Interviewer: What is the target?

Designer: A glucosamine inositolphosphorylceramide transferase family protein from Halomicrobium salinisoli, possibly just one domain of it.

Interviewer: The binder is a 94-residue miniprotein, and these are the sequences.

Target: MLTAGDVADREDVHYVADPFVAVADGTSHLFFEAAYEAEDASPDVALASSDDGLEWTYEGIVLDEREHLAYPAVFRVDRIWYMTPDKATYDYGGVPEFRIYRADSFPTDWTLVERPIDGEHVGDPTLFRRDGTWYLLSVEQDSVHGTRLHYASSLLGADWTEHPASPVTTSFEPRSARDRI

Starting binder: MSSSSLKILIKIENGIAYLQIGGGDIGLDFDDNLPQQSFIKFPSSEPEKLLEKIKVLKNFLTEEEKKEVISQLDKSQSEDKELIQQIKEILKSP

Computed backbone of the complex, before any changes:
């Protein structure tokens, strides 16, 4: 288990509790937020790796946007790794936006490839695909009530639309993808 | 492939709950010589975020897919029986 004390050369480090593990070719990659005391240009997403899940090596910062990026959700589609962090705007001033990054050389070299939603908070983003439709689950920044739901016809290059059942609380019928080819 | 299922894998081990979403559609390698998986990790002692995600995700699962997840949970060797039961109750509820 990696803890805040395992982030090298930091004296008062805190990182977000929602780390993401991506296993590739027998190596576990842990992506996490490295939050530092009072650093305006502080790195946003850090990486550690392990071949056995017991010994972890801190690999350093892998995404540095001069912005506080949290919740480094990582997933693979068609052998390409993507990351969809939560863009935290508290303390930095700005508008929330949802960003999709692609790894040019996993687990590093992340490139911003889309900003499908801007001006709207997309907290703790979780993406999945069902029956040809992409869905995005998120929470509002300060809310513990209700999950928001968006959908799109493709991961990249499509408009993301809030689902009529959003905000989702219990049971609902997902919108059918009746407009497919 | 037009009816490919949404795959949800939940593994609870050594105080950590792992959630994988998407199965063959996202998160898994199509040319599998080694497992190449991505997981969301949750401390099993603080399961609220996991349970909230499951409450929503169940709405995207068929009854057969829910049974598959429950079957995998029933085979779990985890000592965290209470968390397993909480997840199963969510999946079984309407």
């Amino acid at each position: 288990m990696l803890t805040a004390g395992d982030v090298a050369d930091r004296e008062d480090v805190h990182y977000v509790a929602d780390p993401f593990v991506a296993v590739a070719d027998g190596t576990s990659h842990l992506f996490f937020e490295a939050a530092y005391e009072a650093e305006d240009a502080s790195p946003d997403v850090a990486l550690a790796s392990s071949d056995d899940g017991l010994e972890w090596t801190y690999e350093g910062i892998v995404l540095d946007e001069r912005e506080h990026l949290a919740y480094p959700a990582v997933f693979r589609v068609d052998r390409i790794w993507y990351m969809t962090p939560d863009k935290a705007t508290y303390d930095y001033g700005g508008v929330p936006e949802f960003r999709i990054y692609r790894a040019d050389s996993f687990p590093t070299d992340w490139t911003l490839v889309e900003r499908p939603i801007d001006g709207e908070h997309v907290g703790d983003p979780t993406l999945f695909r069902r029956d040809g439709t992409w869905y995005l689950l998120s929470v509002e920044q300060d809310s513990v009530h209700g999950t928001r739901l968006h959908y799109a016809s493709s991961l990249l290059g499509a408009d993301w639309t809030e689902h009529p059942a959003s905000p989702v609380t219990t049971s609902f019928e997902p919108r059918s993808a009746r407009d497919r080819i | 492939m037009s009816s490919s299922s949404l795959k949800i894998l939940i593994k609870i081990e050594n105080g950590i709950a792992y959630l994988q979403i998407g199965g063959g559609d996202i998160g898994l390698d199509f040319d599998d010589n080694l497992p190449q998986q991505s997981f969301i990790k949750f401390p099993s002692s603080e399961p609220e975020k996991l349970l909230e995600k499951i409450k929503v995700l169940k709405n995207f699962l068929t009854e057969e897919e829910k049974k598959e997840v429950i079957s995998q949970l029933d085979k779990s060797q985890s000592e965290d029986k209470e968390l397993i039961q909480q997840i199963k109750e969510i999946l079984k509820s309407p």

Where does it sit?

Designer: Across several target strands and their adjoining loops, on a surface that mixes hydrophobic side chains such as Phe128 and Leu137 with charged ones such as Arg76 and Arg130. All the structures and binding effects here come from computation rather than measurement.

Interviewer: Would S4D/L28Q in the binder be a gain or a loss?

Designer: A predicted gain. Neither loop position has a steady contact beforehand. Asp4 now forms a salt bridge with the target's Arg129, rests against Asp131 and hydrogen-bonds to the Gly132 backbone, while Gln28 stays unengaged. An acid beside that arginine plausibly helps, though the substitutions aren't tested separately. This mutant becomes the parent, the design we build on.

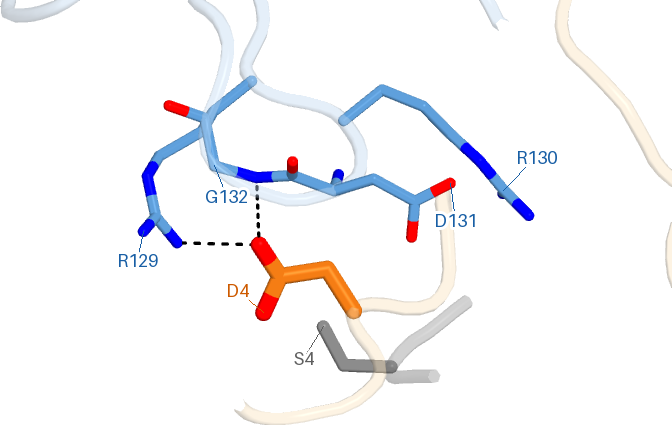
S4D beside target Arg129, Arg130, Asp131 and Gly132, with the old side chain gray, the new one orange and target residues blue. These views use one predicted model apiece and draw its polar contacts as dashes; the text counts only contacts that most of the models share.

Interviewer: Verdict on I26F/E52L?

Designer: Beneficial, by prediction. Loop position 26 has no steady contact before or after. In the first helix, Leu52 grazes the target's Val139 and Thr147, which Glu52 did not engage. Binder Lys53 and Lys58 also gain hydrogen bonds. Leucine may suit that fairly nonpolar patch, but the credit can't be divided. Both substitutions are kept.

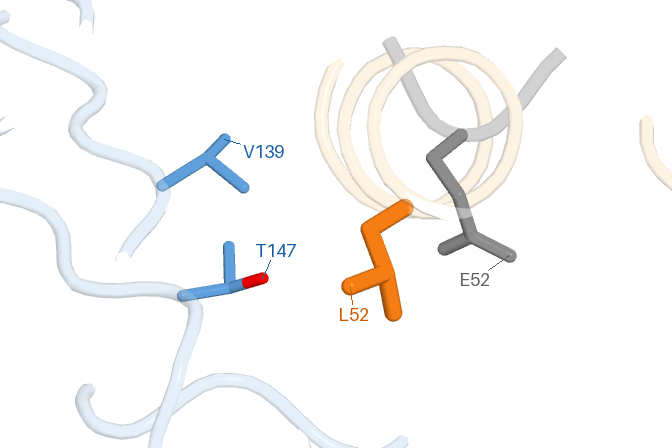
E52L with target Val139 and Thr147.

Interviewer: Assess whether G27N damages binding.

Designer: It doesn't; predicted binding improves. Gly27 has no steady contact in the parent, whereas Asn27 lies against the target's Phe75 and hydrogen-bonds to the Arg76 backbone, including through its own backbone. The binder shifts, and its Phe26 now meets target Leu127, Phe128 and Trp134. Asparagine seems to anchor the loop so its aromatic neighbor can pack. This is the new parent.

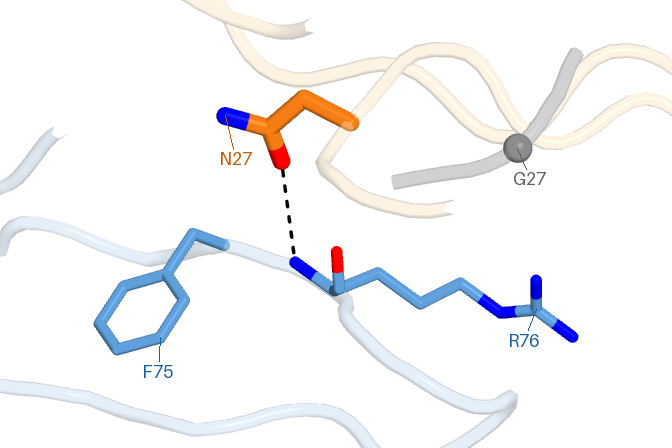
G27N with target Phe75 and Arg76, the old binder overlaid on the new pose.

Interviewer: Does S45N do anything to binding at all?

Designer: Yes, it weakens it in the model. Ser45 is a loop residue without a steady partner, and Asn45 only brushes the target's Asp18, Tyr71 and Asp124. The binder moves, and its Asn27 loses the Phe75 contact and a hydrogen bond to Arg76, which may be the cost. We keep Ser45.

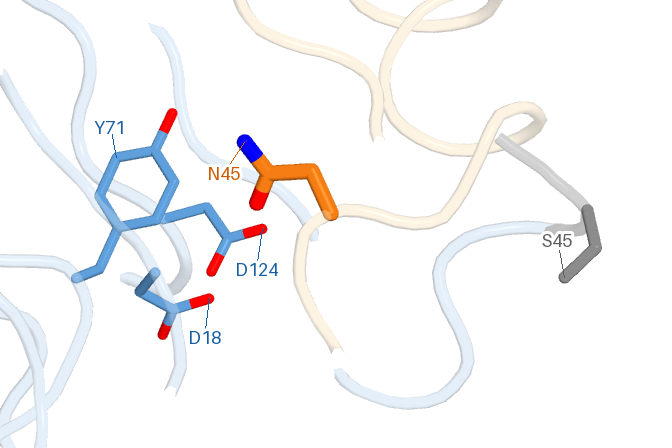
S45N with target Asp18, Tyr71 and Asp124, the old binder overlaid on the new pose.

Interviewer: Does N27S/Q36L make the binder bind better?

Designer: No, it's predicted to bind worse. Ser27 only skims the target's Arg76 and Val77, without asparagine's hydrogen bonds. Loop residue Gln36 lay against target Ala24 and Arg76 and hydrogen-bonded to Asp25; leucine has no polar group for that bond and loses all three contacts. Either loss could matter, and the parent stays.

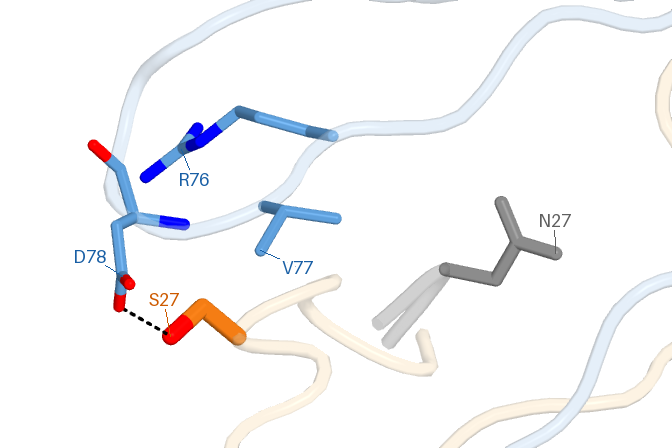
N27S with target Arg76, Val77 and Asp78, the old binder overlaid on the new pose.

Interviewer: Is L6I/Y18W a gain or a loss?

Designer: A computed loss. Ile6 keeps leucine's contact with target Phe128 and adds Arg130. On the binder's second strand, Trp18 gives up tyrosine's packing on target Met1 for glancing contacts with Thr3 and Pro19. The pose changes, and binder Ile21 and Phe26 both leave Phe128, perhaps outweighing the added contact. Neither substitution is kept.

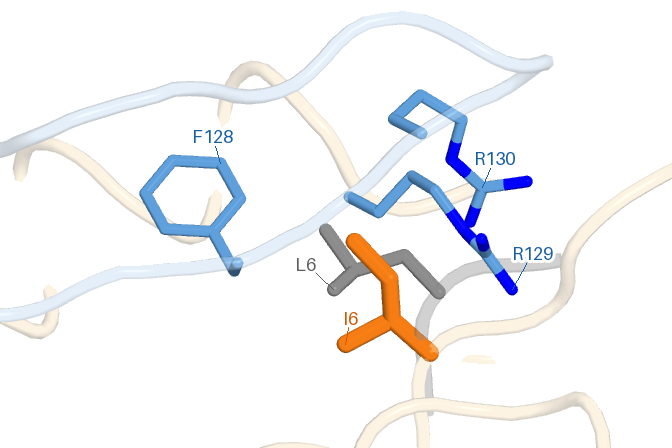
L6I with target Phe128, Arg129 and Arg130.

Interviewer: Your verdict on L6W/F60V?

Designer: Strongly detrimental, the model says. Trp6 still touches target Phe128 and also reaches Arg130. Phe60, in the first helix, packed against target Phe128, Tyr135 and Leu149; valine retains only the backbone hydrogen bond to Arg130. It is probably too small to fill that hydrophobic patch, though tryptophan may contribute to the shifted pose. The parent stands.

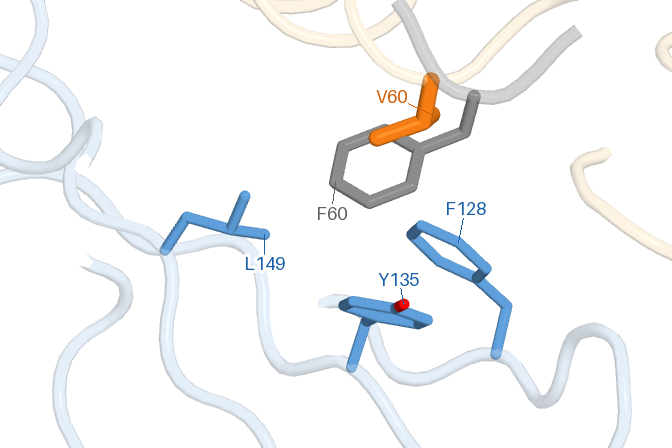
F60V with target Phe128, Tyr135 and Leu149.

Interviewer: Does S5Q/E65S damage binding?

Designer: It does; predicted binding suffers. Ser5 lightly touched the target's Arg129 and Arg130, and Gln5 holds on to neither. Glu65, in the second helix, formed a salt bridge with Arg130 that short, neutral serine cannot replace. That looks the likelier cause, though it isn't isolated here. We drop this mutant.

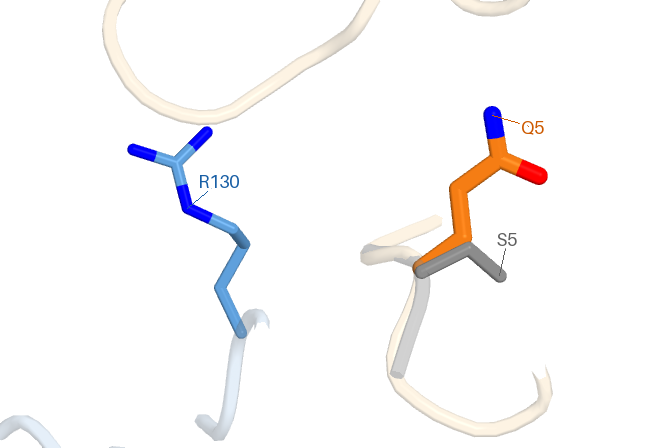
S5Q with target Arg130.

Interviewer: Does N27I/Q37N have any effect?

Designer: Yes, it's expected to weaken binding. Ile27 loses asparagine's hydrogen bonds and merely grazes target Arg76 and Trp81. On the third strand, Gln37 paired backbone to backbone with target Val23; Asn37 instead touches Met1 and bonds to the Leu2 backbone. Those new contacts apparently don't compensate for the lost pairings, so the parent remains.

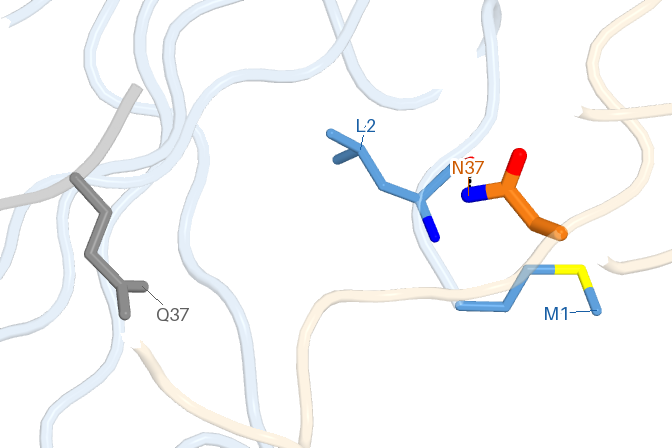
Q37N with target Met1 and Leu2, the old binder overlaid on the new pose.

Interviewer: Quick question: does E65N improve binding?

Designer: No, it's predicted to bind far worse. Uncharged Asn65 loses the salt bridge to target Arg130. As the binder shifts, its Asp25 also loses a bridge to Arg129, and its Phe26 leaves Phe75 and Leu127. This lone substitution suggests Glu65 helps hold the whole pose, although the contacts don't fully explain why the drop exceeds that of the serine mutant. Glu65 stays.

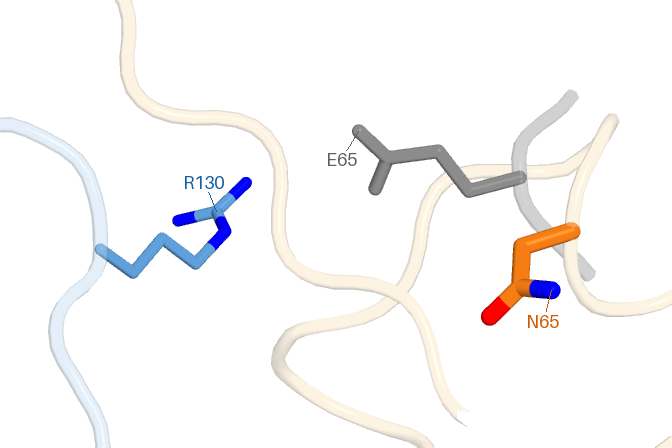
E65N with target Arg130.

Interviewer: Gain or loss for F26L/L34R?

Designer: A predicted loss. Phe26 touched the target's Phe75, Leu127, Phe128 and Trp134, and Leu26 holds none of them. In the loop at 34, arginine trades leucine's packing on target Asp25 for faint contacts with Val23, Ala24 and Asp25. Binder Asn27 also loses its backbone pairing. The aromatic cluster may need a ring, though both substitutions could contribute. Neither is carried forward.

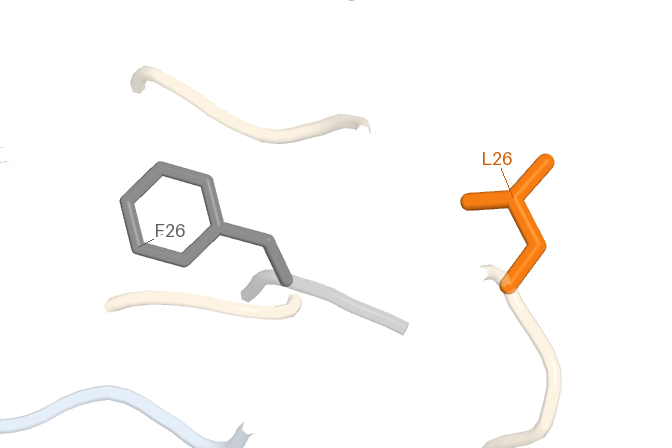
F26L, with the old binder overlaid on the new pose and no target residue close enough to draw.

Interviewer: What's the verdict on Y18M/Q36Y?

Designer: Detrimental, as modelled. Met18 loses tyrosine's contact with target Met1. Tyr36 gives up glutamine's hydrogen bond to target Asp25 and only brushes Val74, Phe75 and Arg76. The binder's Phe26 and Asn27 shed contacts too. A bulky ring may fit poorly where glutamine did, but position 18 confounds that reading. The parent is unchanged.

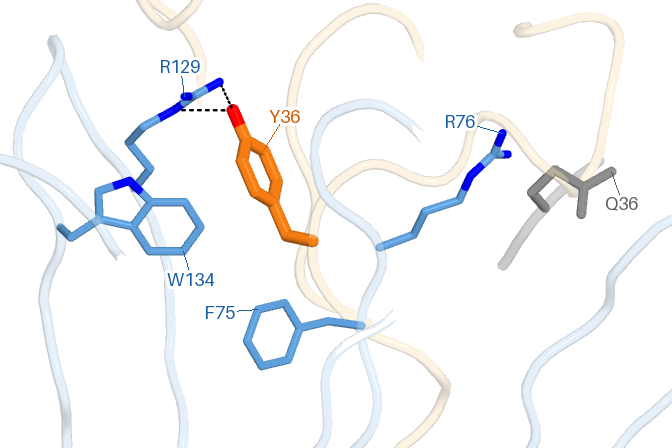
Q36Y with target Phe75, Arg76, Arg129 and Trp134, the old binder overlaid on the new pose.

Interviewer: Assess whether F26L/L52F harms binding.

Designer: It does; computed binding falls. Phe52 keeps leucine's contact with target Thr147 and adds Thr170, but Leu26 again loses all of phenylalanine's packing. Seeing that with two different accompanying substitutions strengthens the case for a ring at 26, without showing whether Phe52 alone would help. We keep the parent.

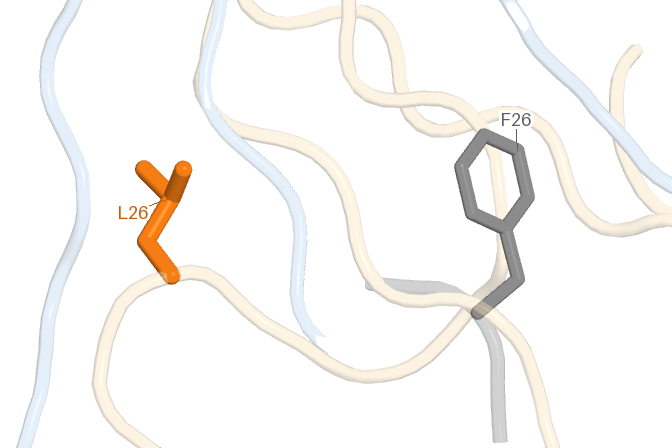
F26L, with the old binder overlaid on the new pose and no target residue within drawing range.

Interviewer: Does D25E/Q37N change anything?

Designer: Yes, it weakens predicted binding. The binder's loop residue Asp25 formed a salt bridge with target Arg129, despite sitting near the like-charged Asp78. The longer Glu25 touches Arg129 without bridging, so reach may matter as well as charge. Asn37 again loses the pairing with target Val23, only grazing Met1, and binder Asn27 loses its hydrogen bonds. This mutant is set aside.

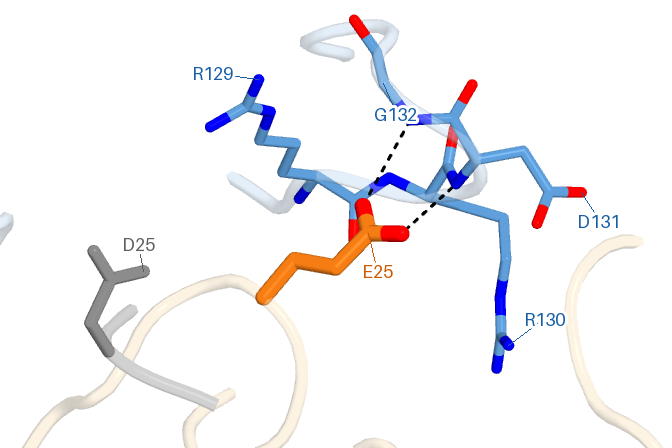
D25E with target Arg129, Arg130, Asp131 and Gly132, the old binder overlaid on the new pose.

Interviewer: Does Y18F/E65L make it bind better?

Designer: No, the prediction is worse binding. Phe18 lacks only tyrosine's hydroxyl, yet loses the contact with target Met1. Leu65 cannot form the salt bridge to target Arg130, and the pose shifts. That fits the other uncharged replacements at 65, though position 18 may add to the loss. Neither is kept.

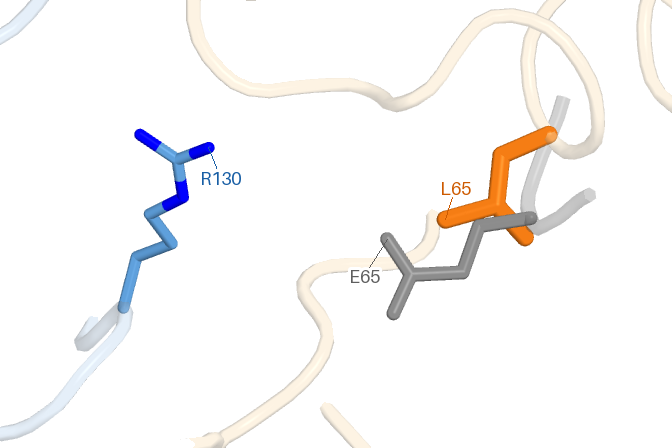
E65L with target Arg130.

Interviewer: Which design comes out best overall?

Designer: The one carrying S4D/I26F/G27N/L28Q/E52L. It is predicted to bind far better than the starting binder, with a confidently modelled interface.

Its sequence: MSSDSLKILIKIENGIAYLQIGGGDFNQDFDDNLPQQSFIKFPSSEPEKLLLKIKVLKNFLTEEEKKEVISQLDKSQSEDKELIQQIKEILKSP

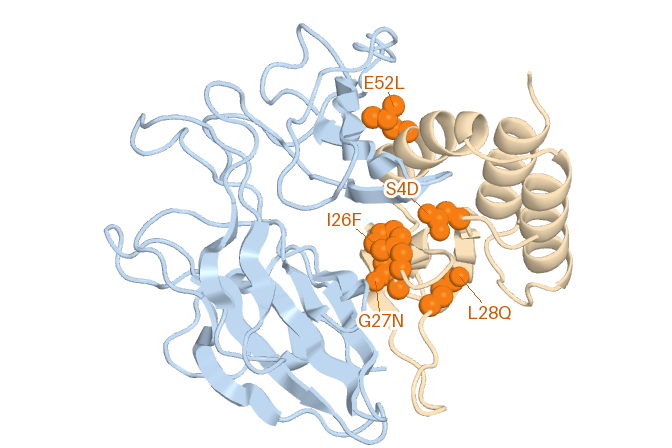
The whole final complex, with the target pale blue, the binder pale orange and side chains that differ from the start as orange spheres.

Interviewer: So what does this target want from a binder?

Designer: The predictions favor aromatic rings at binder positions 26 and 60, on either side of the target's Phe128, with Leu6, Ile21, Val56 and Leu57 adding hydrophobic packing. They favor asparagine at 27 against the target's Arg76 backbone, glutamine at 36, and a third strand that pairs with target Val21 and Val23.

Around that, they favor acids facing the target's arginines: above all Glu65 for Arg130, along with Asp25 for Arg129, Asp29 for Arg76 and Asp31 for Arg79. Binder Asp4 and Leu52 arrive in improved mutants, though Asp4 ends up against target Asp131 without its salt bridge.

They disfavor removing the charge at 65, shrinking either ring, and replacing Tyr18, Asn27, Gln36 or Gln37, though most of that evidence comes from paired substitutions. Even a change at the edge, like S45N, can disturb the loop at 27, so an added contact has to be weighed against those lost elsewhere.